User: The target is bacterial ferrous iron transport protein A, and the binder is a nanobody, numbered sequentially.

Target: MKSLKESKCGETVTVQKLLGEGALKRRIMDMGITKGTSVYIRKVAPLGDPVEITVRGYELSIRKGDAENILVG

Starting nanobody: QVQLQESGGGLVQPGGSLRLSCAASGSISKIYGMGWYRQTPGNQRELVATIWDGGNLMYADSLKGRFTISRENAENTVYLQMNSLKPEDTAIYYCKYRDLGGSGDTADYWGQGTQVTVSS

Everything said here about structures and binding comes from computation rather than measurement.

Is there any binding benefit from L57P?

Advisor: None. It is predicted to be a large liability, leaving no reliable binding pose. The binder's Leu57 in CDR2 lies against target Ser61 and forms a backbone-to-backbone hydrogen bond with it. Proline lacks an amide hydrogen and constrains the chain, which probably disrupts that pairing. The starting design stays.

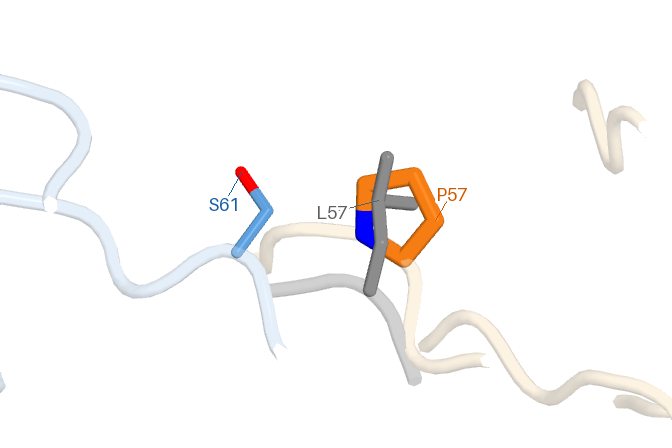
L57P, overlaid on the earlier pose beside target Ser61, with the old side chain gray, the new one orange and the target blue. These views use one predicted model apiece and draw its polar contacts as dashes; the description keeps to bonds found in a majority of the models.

User: Are W52Y, Y59V and L100R together neutral for binding?

Advisor: No, they are predicted to be severely detrimental, and are dropped. The binder's Trp52 rests against target Arg27 and Met31, its Tyr59 pairs backbones with target Glu59, and its Leu100 has no lasting contact. The variant has no dependable pose, so the cause cannot be singled out.

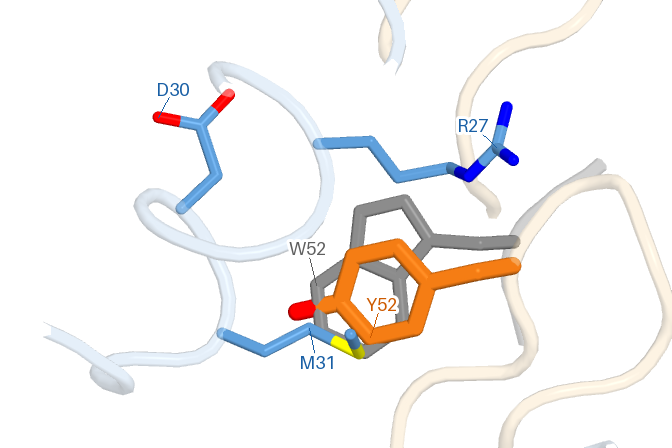
W52Y with target Arg27, Asp30 and Met31.

User: I claim that Y32R, M58H and Y59M make a better binder. Do you agree?

Advisor: I disagree; predicted binding is far worse, with no trustworthy pose, so they are discarded. The binder's Tyr32 touches target Arg27 and hydrogen-bonds to Asp30, while its Met58 nestles against target Met31, Tyr58 and Leu60. Arginine near Arg27 or polar histidine in that hydrophobic patch could hurt, as could replacing the binder's Tyr59.

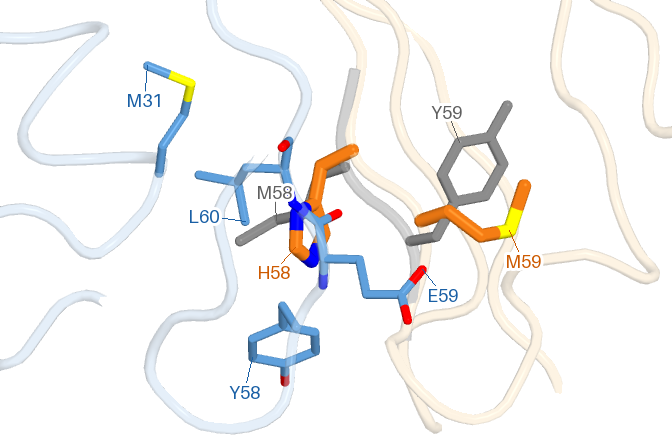
M58H and Y59M, overlaid on the earlier pose, with target Met31, Tyr58, Glu59 and Leu60.

User: What is the verdict on I31L: tighter, looser or the same?

Advisor: Tighter, by prediction, so it is kept. Neither side chain at this CDR1 position touches the target consistently, although the binder's Thr106 now meets target Arg26. The effect may be indirect.

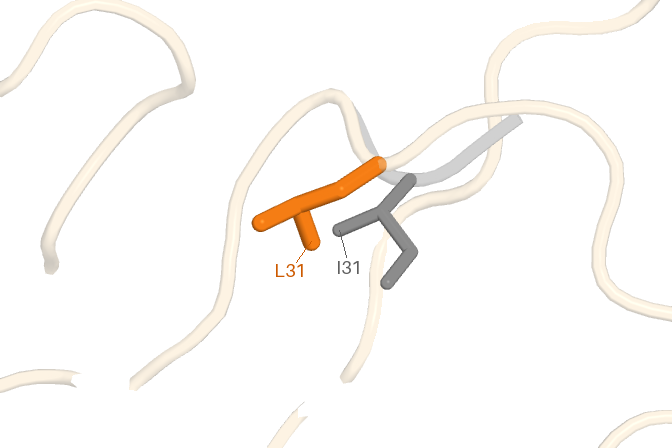
I31L, with no target residue close enough to draw.

User: Does adding G33S, G54A and N56S outperform the best design so far?

Advisor: Yes, it is predicted to, and all three carry forward. The binder's Ser56 keeps asparagine's hydrogen bonds to target Asp66 and the Arg63 backbone, but loses packing with Met31 and Ile62. Its Ala54 grazes target Arg27, Arg63 and Asp66, and its Ser33 makes no stable contact. Elsewhere, binder Tyr32 gains target Arg26, and binder Asp61 loses target Glu59. No single substitution can be credited.

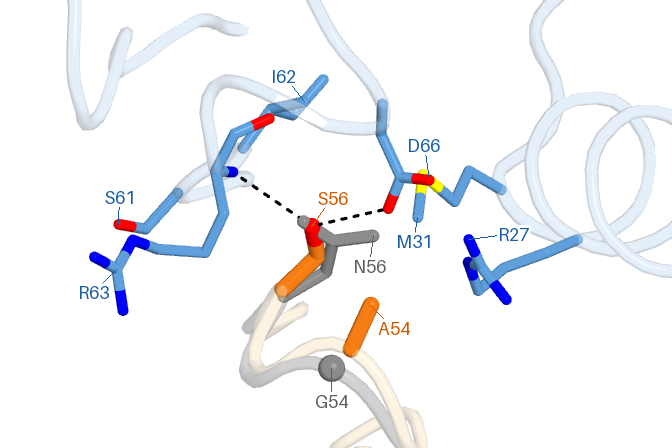
N56S and G54A with target Arg27, Met31, Ile62, Arg63 and Asp66.

User: Could L57S, Y59R and L100M weaken the interaction?

Advisor: That is unlikely; they are expected to strengthen it, and are kept. The binder's Ser57 gives up packing against target Ser61 but preserves the backbone bond. Its Arg59 still pairs backbones with target Glu59 and adds a salt bridge to it. In CDR3, Met100 replaces a glancing contact with a backbone hydrogen bond to target Arg26 and packing against Asp30. Binder Ala60 and Asp61 also settle against target Tyr58 and Glu59, while binder Tyr32 leaves Arg26. The charge pairing plausibly helps, but is not tested alone.

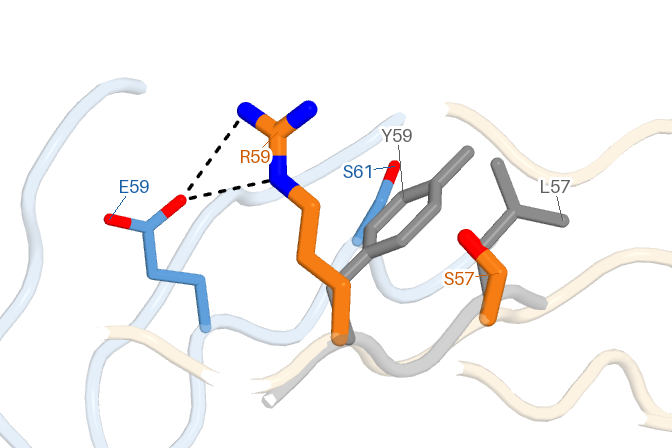
L57S and Y59R with target Glu59 and Ser61.

User: Does A54R bring any binding benefit in the next round?

Advisor: The prediction shows neither benefit nor harm, so Ala54 stays. Where alanine only brushes the target, arginine lies against target Arg27. Repulsion between the positive charges may cancel the added packing.

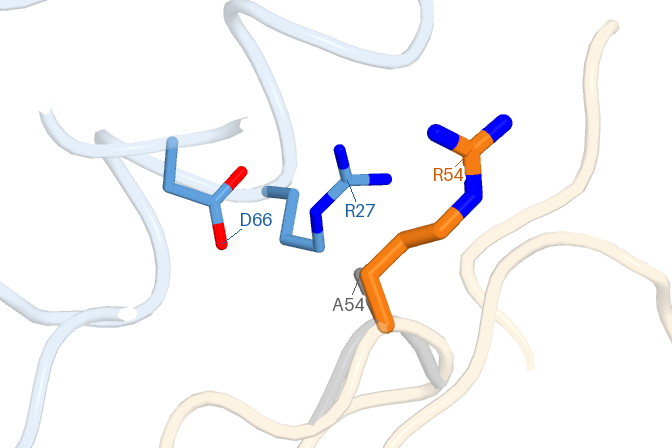
A54R with target Arg27 and Asp66.

User: Is W52H a neutral change?

Advisor: No, it is predicted to be detrimental, and is not kept. In the best design so far, Trp52 covers target Arg27, Asp30 and Met31 and hydrogen-bonds to Asp30. Histidine keeps the bond but loses the packing against Asp30, suggesting that the larger ring matters.

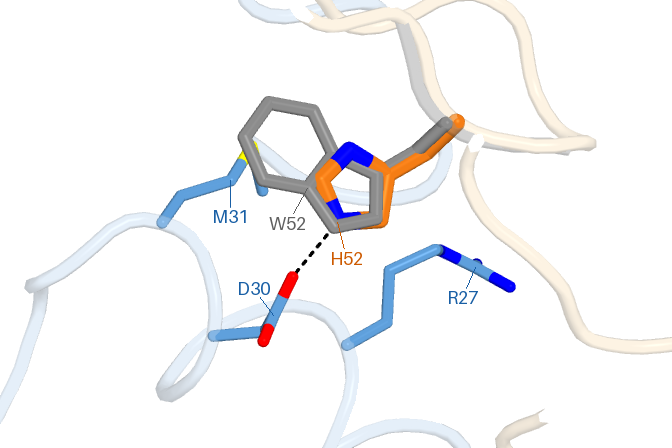
W52H with target Arg27, Asp30 and Met31.

User: Suppose I say S56T, M100G and G104S improve binding. Do you agree?

Advisor: No, modelled binding is worse, so they are set aside. The binder's Thr56 matches serine's contacts, which now include target Met31 and Ile62. However, its Gly100 loses target Arg26 and Asp30, and its Ser104 loses a faint touch on Arg26. Binder Trp52 also stops packing against Asp30, and binder Asp53 loses its salt bridge to target Arg27. A loosened hold on this helix is a plausible cause.

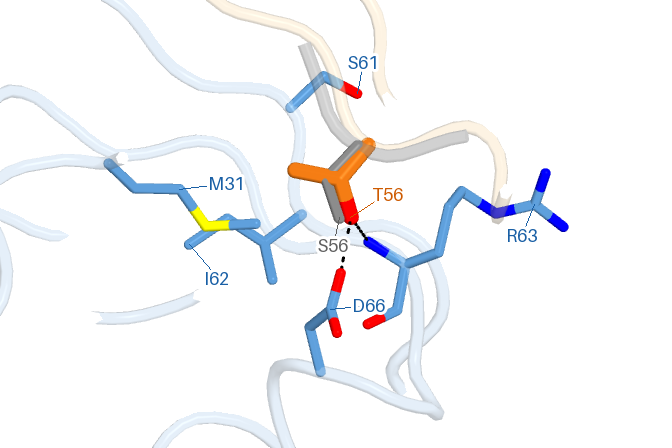
S56T with target Met31, Ile62, Arg63 and Asp66.

User: And S57N, M58S and G104D: tighter, looser or the same?

Advisor: Much looser in the prediction, so none is adopted. The binder's Asn57 retains the backbone bond to target Ser61. Its Ser58 still touches target Tyr58 and Leu60 but no longer reaches Met31, and its Asp104 loses the light contact with target Arg26. Serine may be too short for the hydrophobic patch, though the effects are not separated.

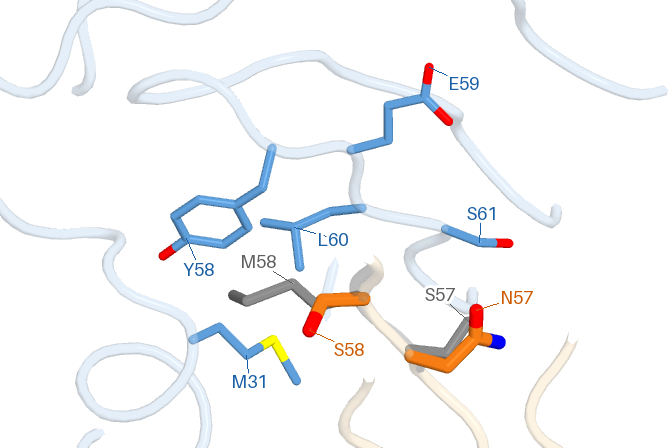
M58S and S57N with target Met31, Tyr58, Leu60 and Ser61.

User: Is it fair to say that L31H, S56N and R59Y outperform the best design so far?

Advisor: No, they are predicted to underperform badly, and are dropped. The binder's Leu31 by now touches target Ala23 and Arg27, whereas histidine reaches only Ala23. Its Asn56 keeps the hydrogen bonds but loses target Ile62, and its Tyr59 forfeits the salt bridge to target Glu59. Binder Ala60 and Asp61 also lose packing with target Tyr58 and Gly57. These losses may add up.

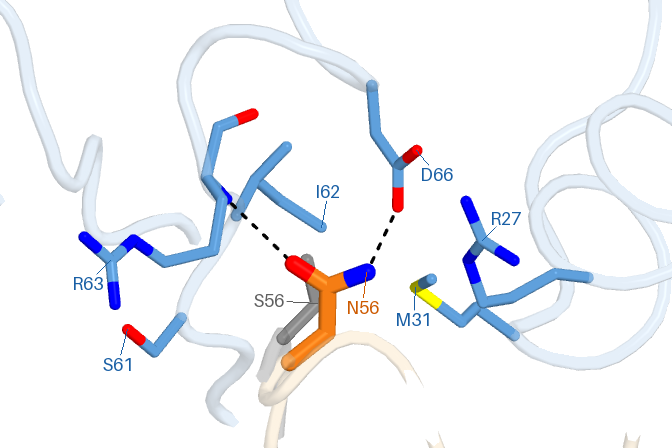
S56N with target Met31, Ile62, Arg63 and Asp66.

User: Could S57G weaken binding?

Advisor: Yes, it is predicted to, so Ser57 stays. The backbone bond to target Ser61 survives, so contacts do not explain the result. Glycine's flexibility may make the paired strand costlier to hold in place.

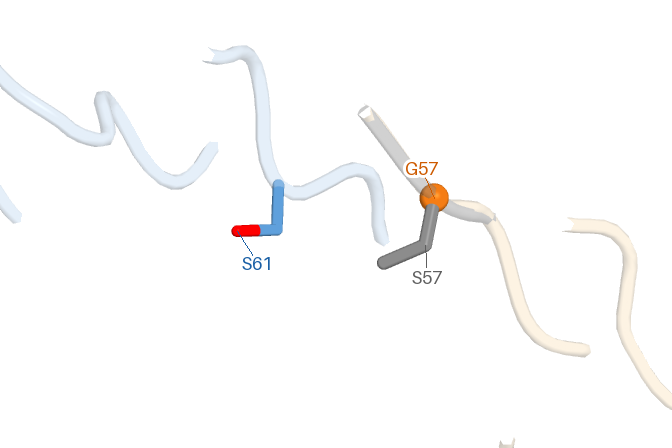
S57G with target Ser61.

User: Is anything gained from W52M?

Advisor: Nothing; it is a predicted liability, and Trp52 stays. Methionine still touches target Arg27 and Met31 but loses both the packing and the hydrogen bond with Asp30. As with histidine, incomplete coverage of this helix may be the cost.

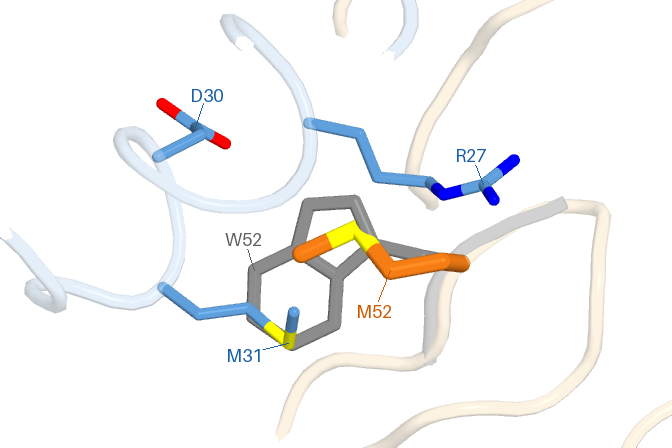
W52M with target Arg27, Asp30 and Met31.

User: Are L31Y, S57A and R98Y neutral as a set?

Advisor: No, they are predicted to be very harmful, yielding no credible pose, and are discarded. Tyrosine cannot reproduce the salt bridge from the binder's Arg98 to target Asp30. Binder Tyr31 might also crowd target Ala23 and Arg27, while binder Ala57 could in principle still bond to target Ser61. The blame remains uncertain.

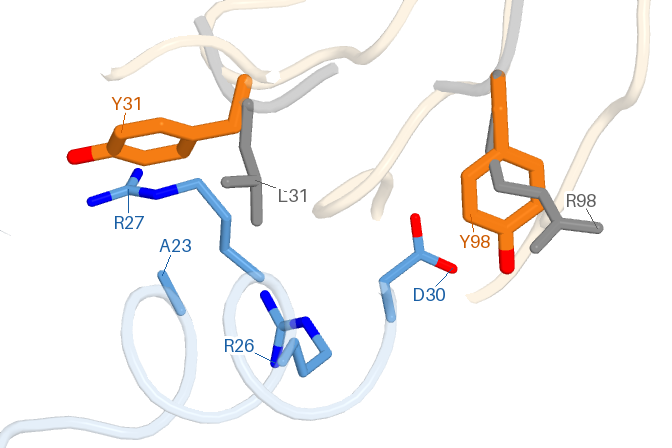
R98Y and L31Y, overlaid on the earlier pose, with target Ala23, Arg26, Arg27 and Asp30.

User: My claim is that S33W, S56Y and G104A bind better. Agree or disagree?

Advisor: I disagree; they are computed to bind far worse, without a settled pose, and are not kept. All three enlarge small binder residues: Ser33 skims target Asp30, Gly104 skims Arg26, and Ser56 sits among Met31, Ile62, Arg63 and Asp66. Crowding is a reasonable guess.

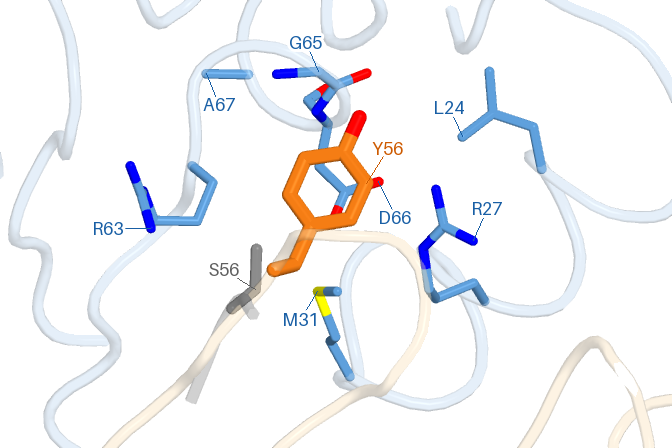
S56Y, overlaid on the earlier pose, with target Arg27, Met31, Arg63 and Asp66.

User: What is the verdict on L31Y, S56R and R59Y?

Advisor: Predicted binding is far looser, again with no reliable pose, so they are dropped. Arginine may not fit where the binder's Ser56 bonds to target Arg63 and Asp66. Binder Tyr59 cannot form the salt bridge with target Glu59, and binder Tyr31 adds bulk near target Ala23. Any of these could contribute.

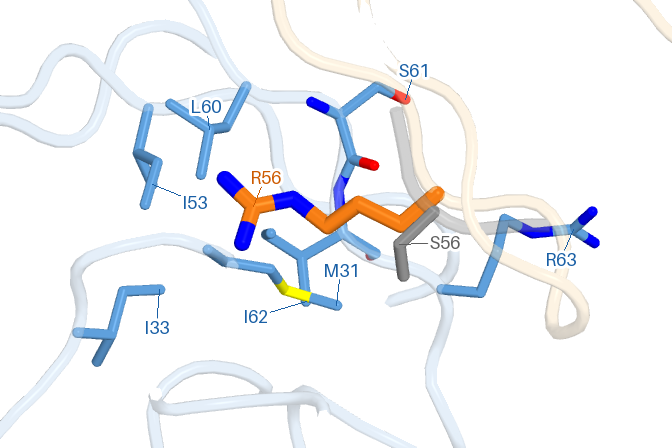
S56R, overlaid on the earlier pose, with target Met31, Leu60, Ile62 and Arg63.

User: Does M58K outperform the best design so far?

Advisor: No, predicted performance is on par, so Met58 stays. Lysine's long carbon chain keeps the packing with target Tyr58 and Leu60, and a hydrogen bond to the target's Met31 backbone replaces packing against that residue. The exchange appears roughly even.

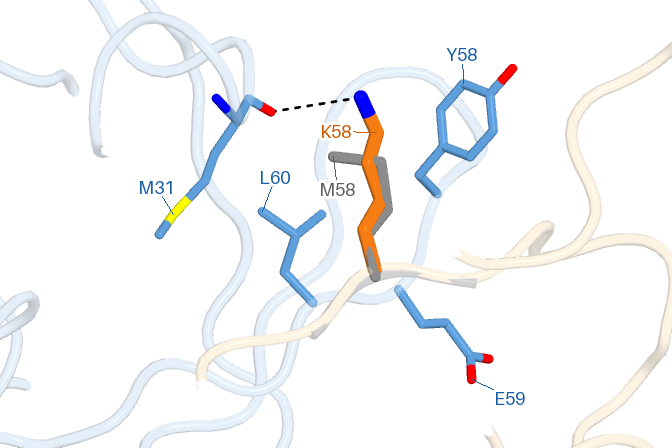
M58K with target Met31, Tyr58, Glu59 and Leu60.

User: Which design is best overall, and what does this target want?

Advisor: It carries I31L, G33S, G54A, N56S, L57S, Y59R and L100M. It has a confidently modelled interface and is predicted to bind far better than the start.

Final nanobody: QVQLQESGGGLVQPGGSLRLSCAASGSISKLYSMGWYRQTPGNQRELVATIWDAGSSMRADSLKGRFTISRENAENTVYLQMNSLKPEDTAIYYCKYRDMGGSGDTADYWGQGTQVTVSS

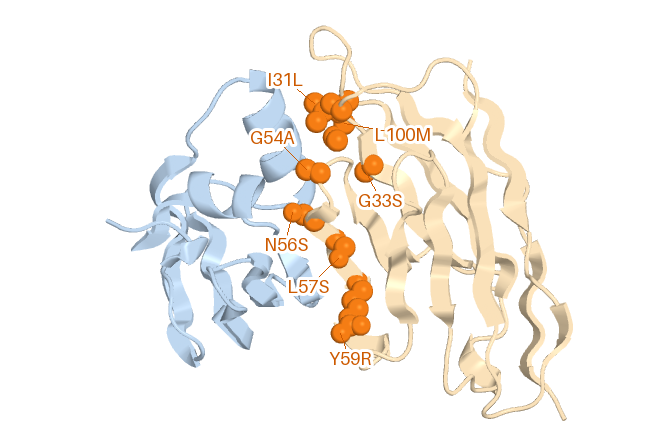
The final complex, with the target pale blue, the binder pale orange and side chains that differ from the start as orange spheres.

The predictions favor a binder that holds both a strand and a helix of the target. Along the strand, binder positions 57, 59 and 61 bond through their backbones to target Ser61, Glu59 and Gly57. The favored side chains are serine at 57, a long one such as methionine or lysine at 58 against target Tyr58 and Leu60, and arginine at 59 to pair with target Glu59. A small polar serine at binder position 56 suits target Asp66 and the Arg63 backbone.

On the helix, the predictions favor the binder's broad Trp52 across target Arg27, Asp30 and Met31, with binder Asp53 and Arg98 complementing the charges of Arg27 and Asp30. Binder Leu31 and Met100 add packing alongside.

They disfavor proline or glycine at binder position 57 and histidine or methionine in place of Trp52. Bulky residues at 56, a short one at 58 and loss of the salt bridges also look risky, though that evidence comes only from combined substitutions.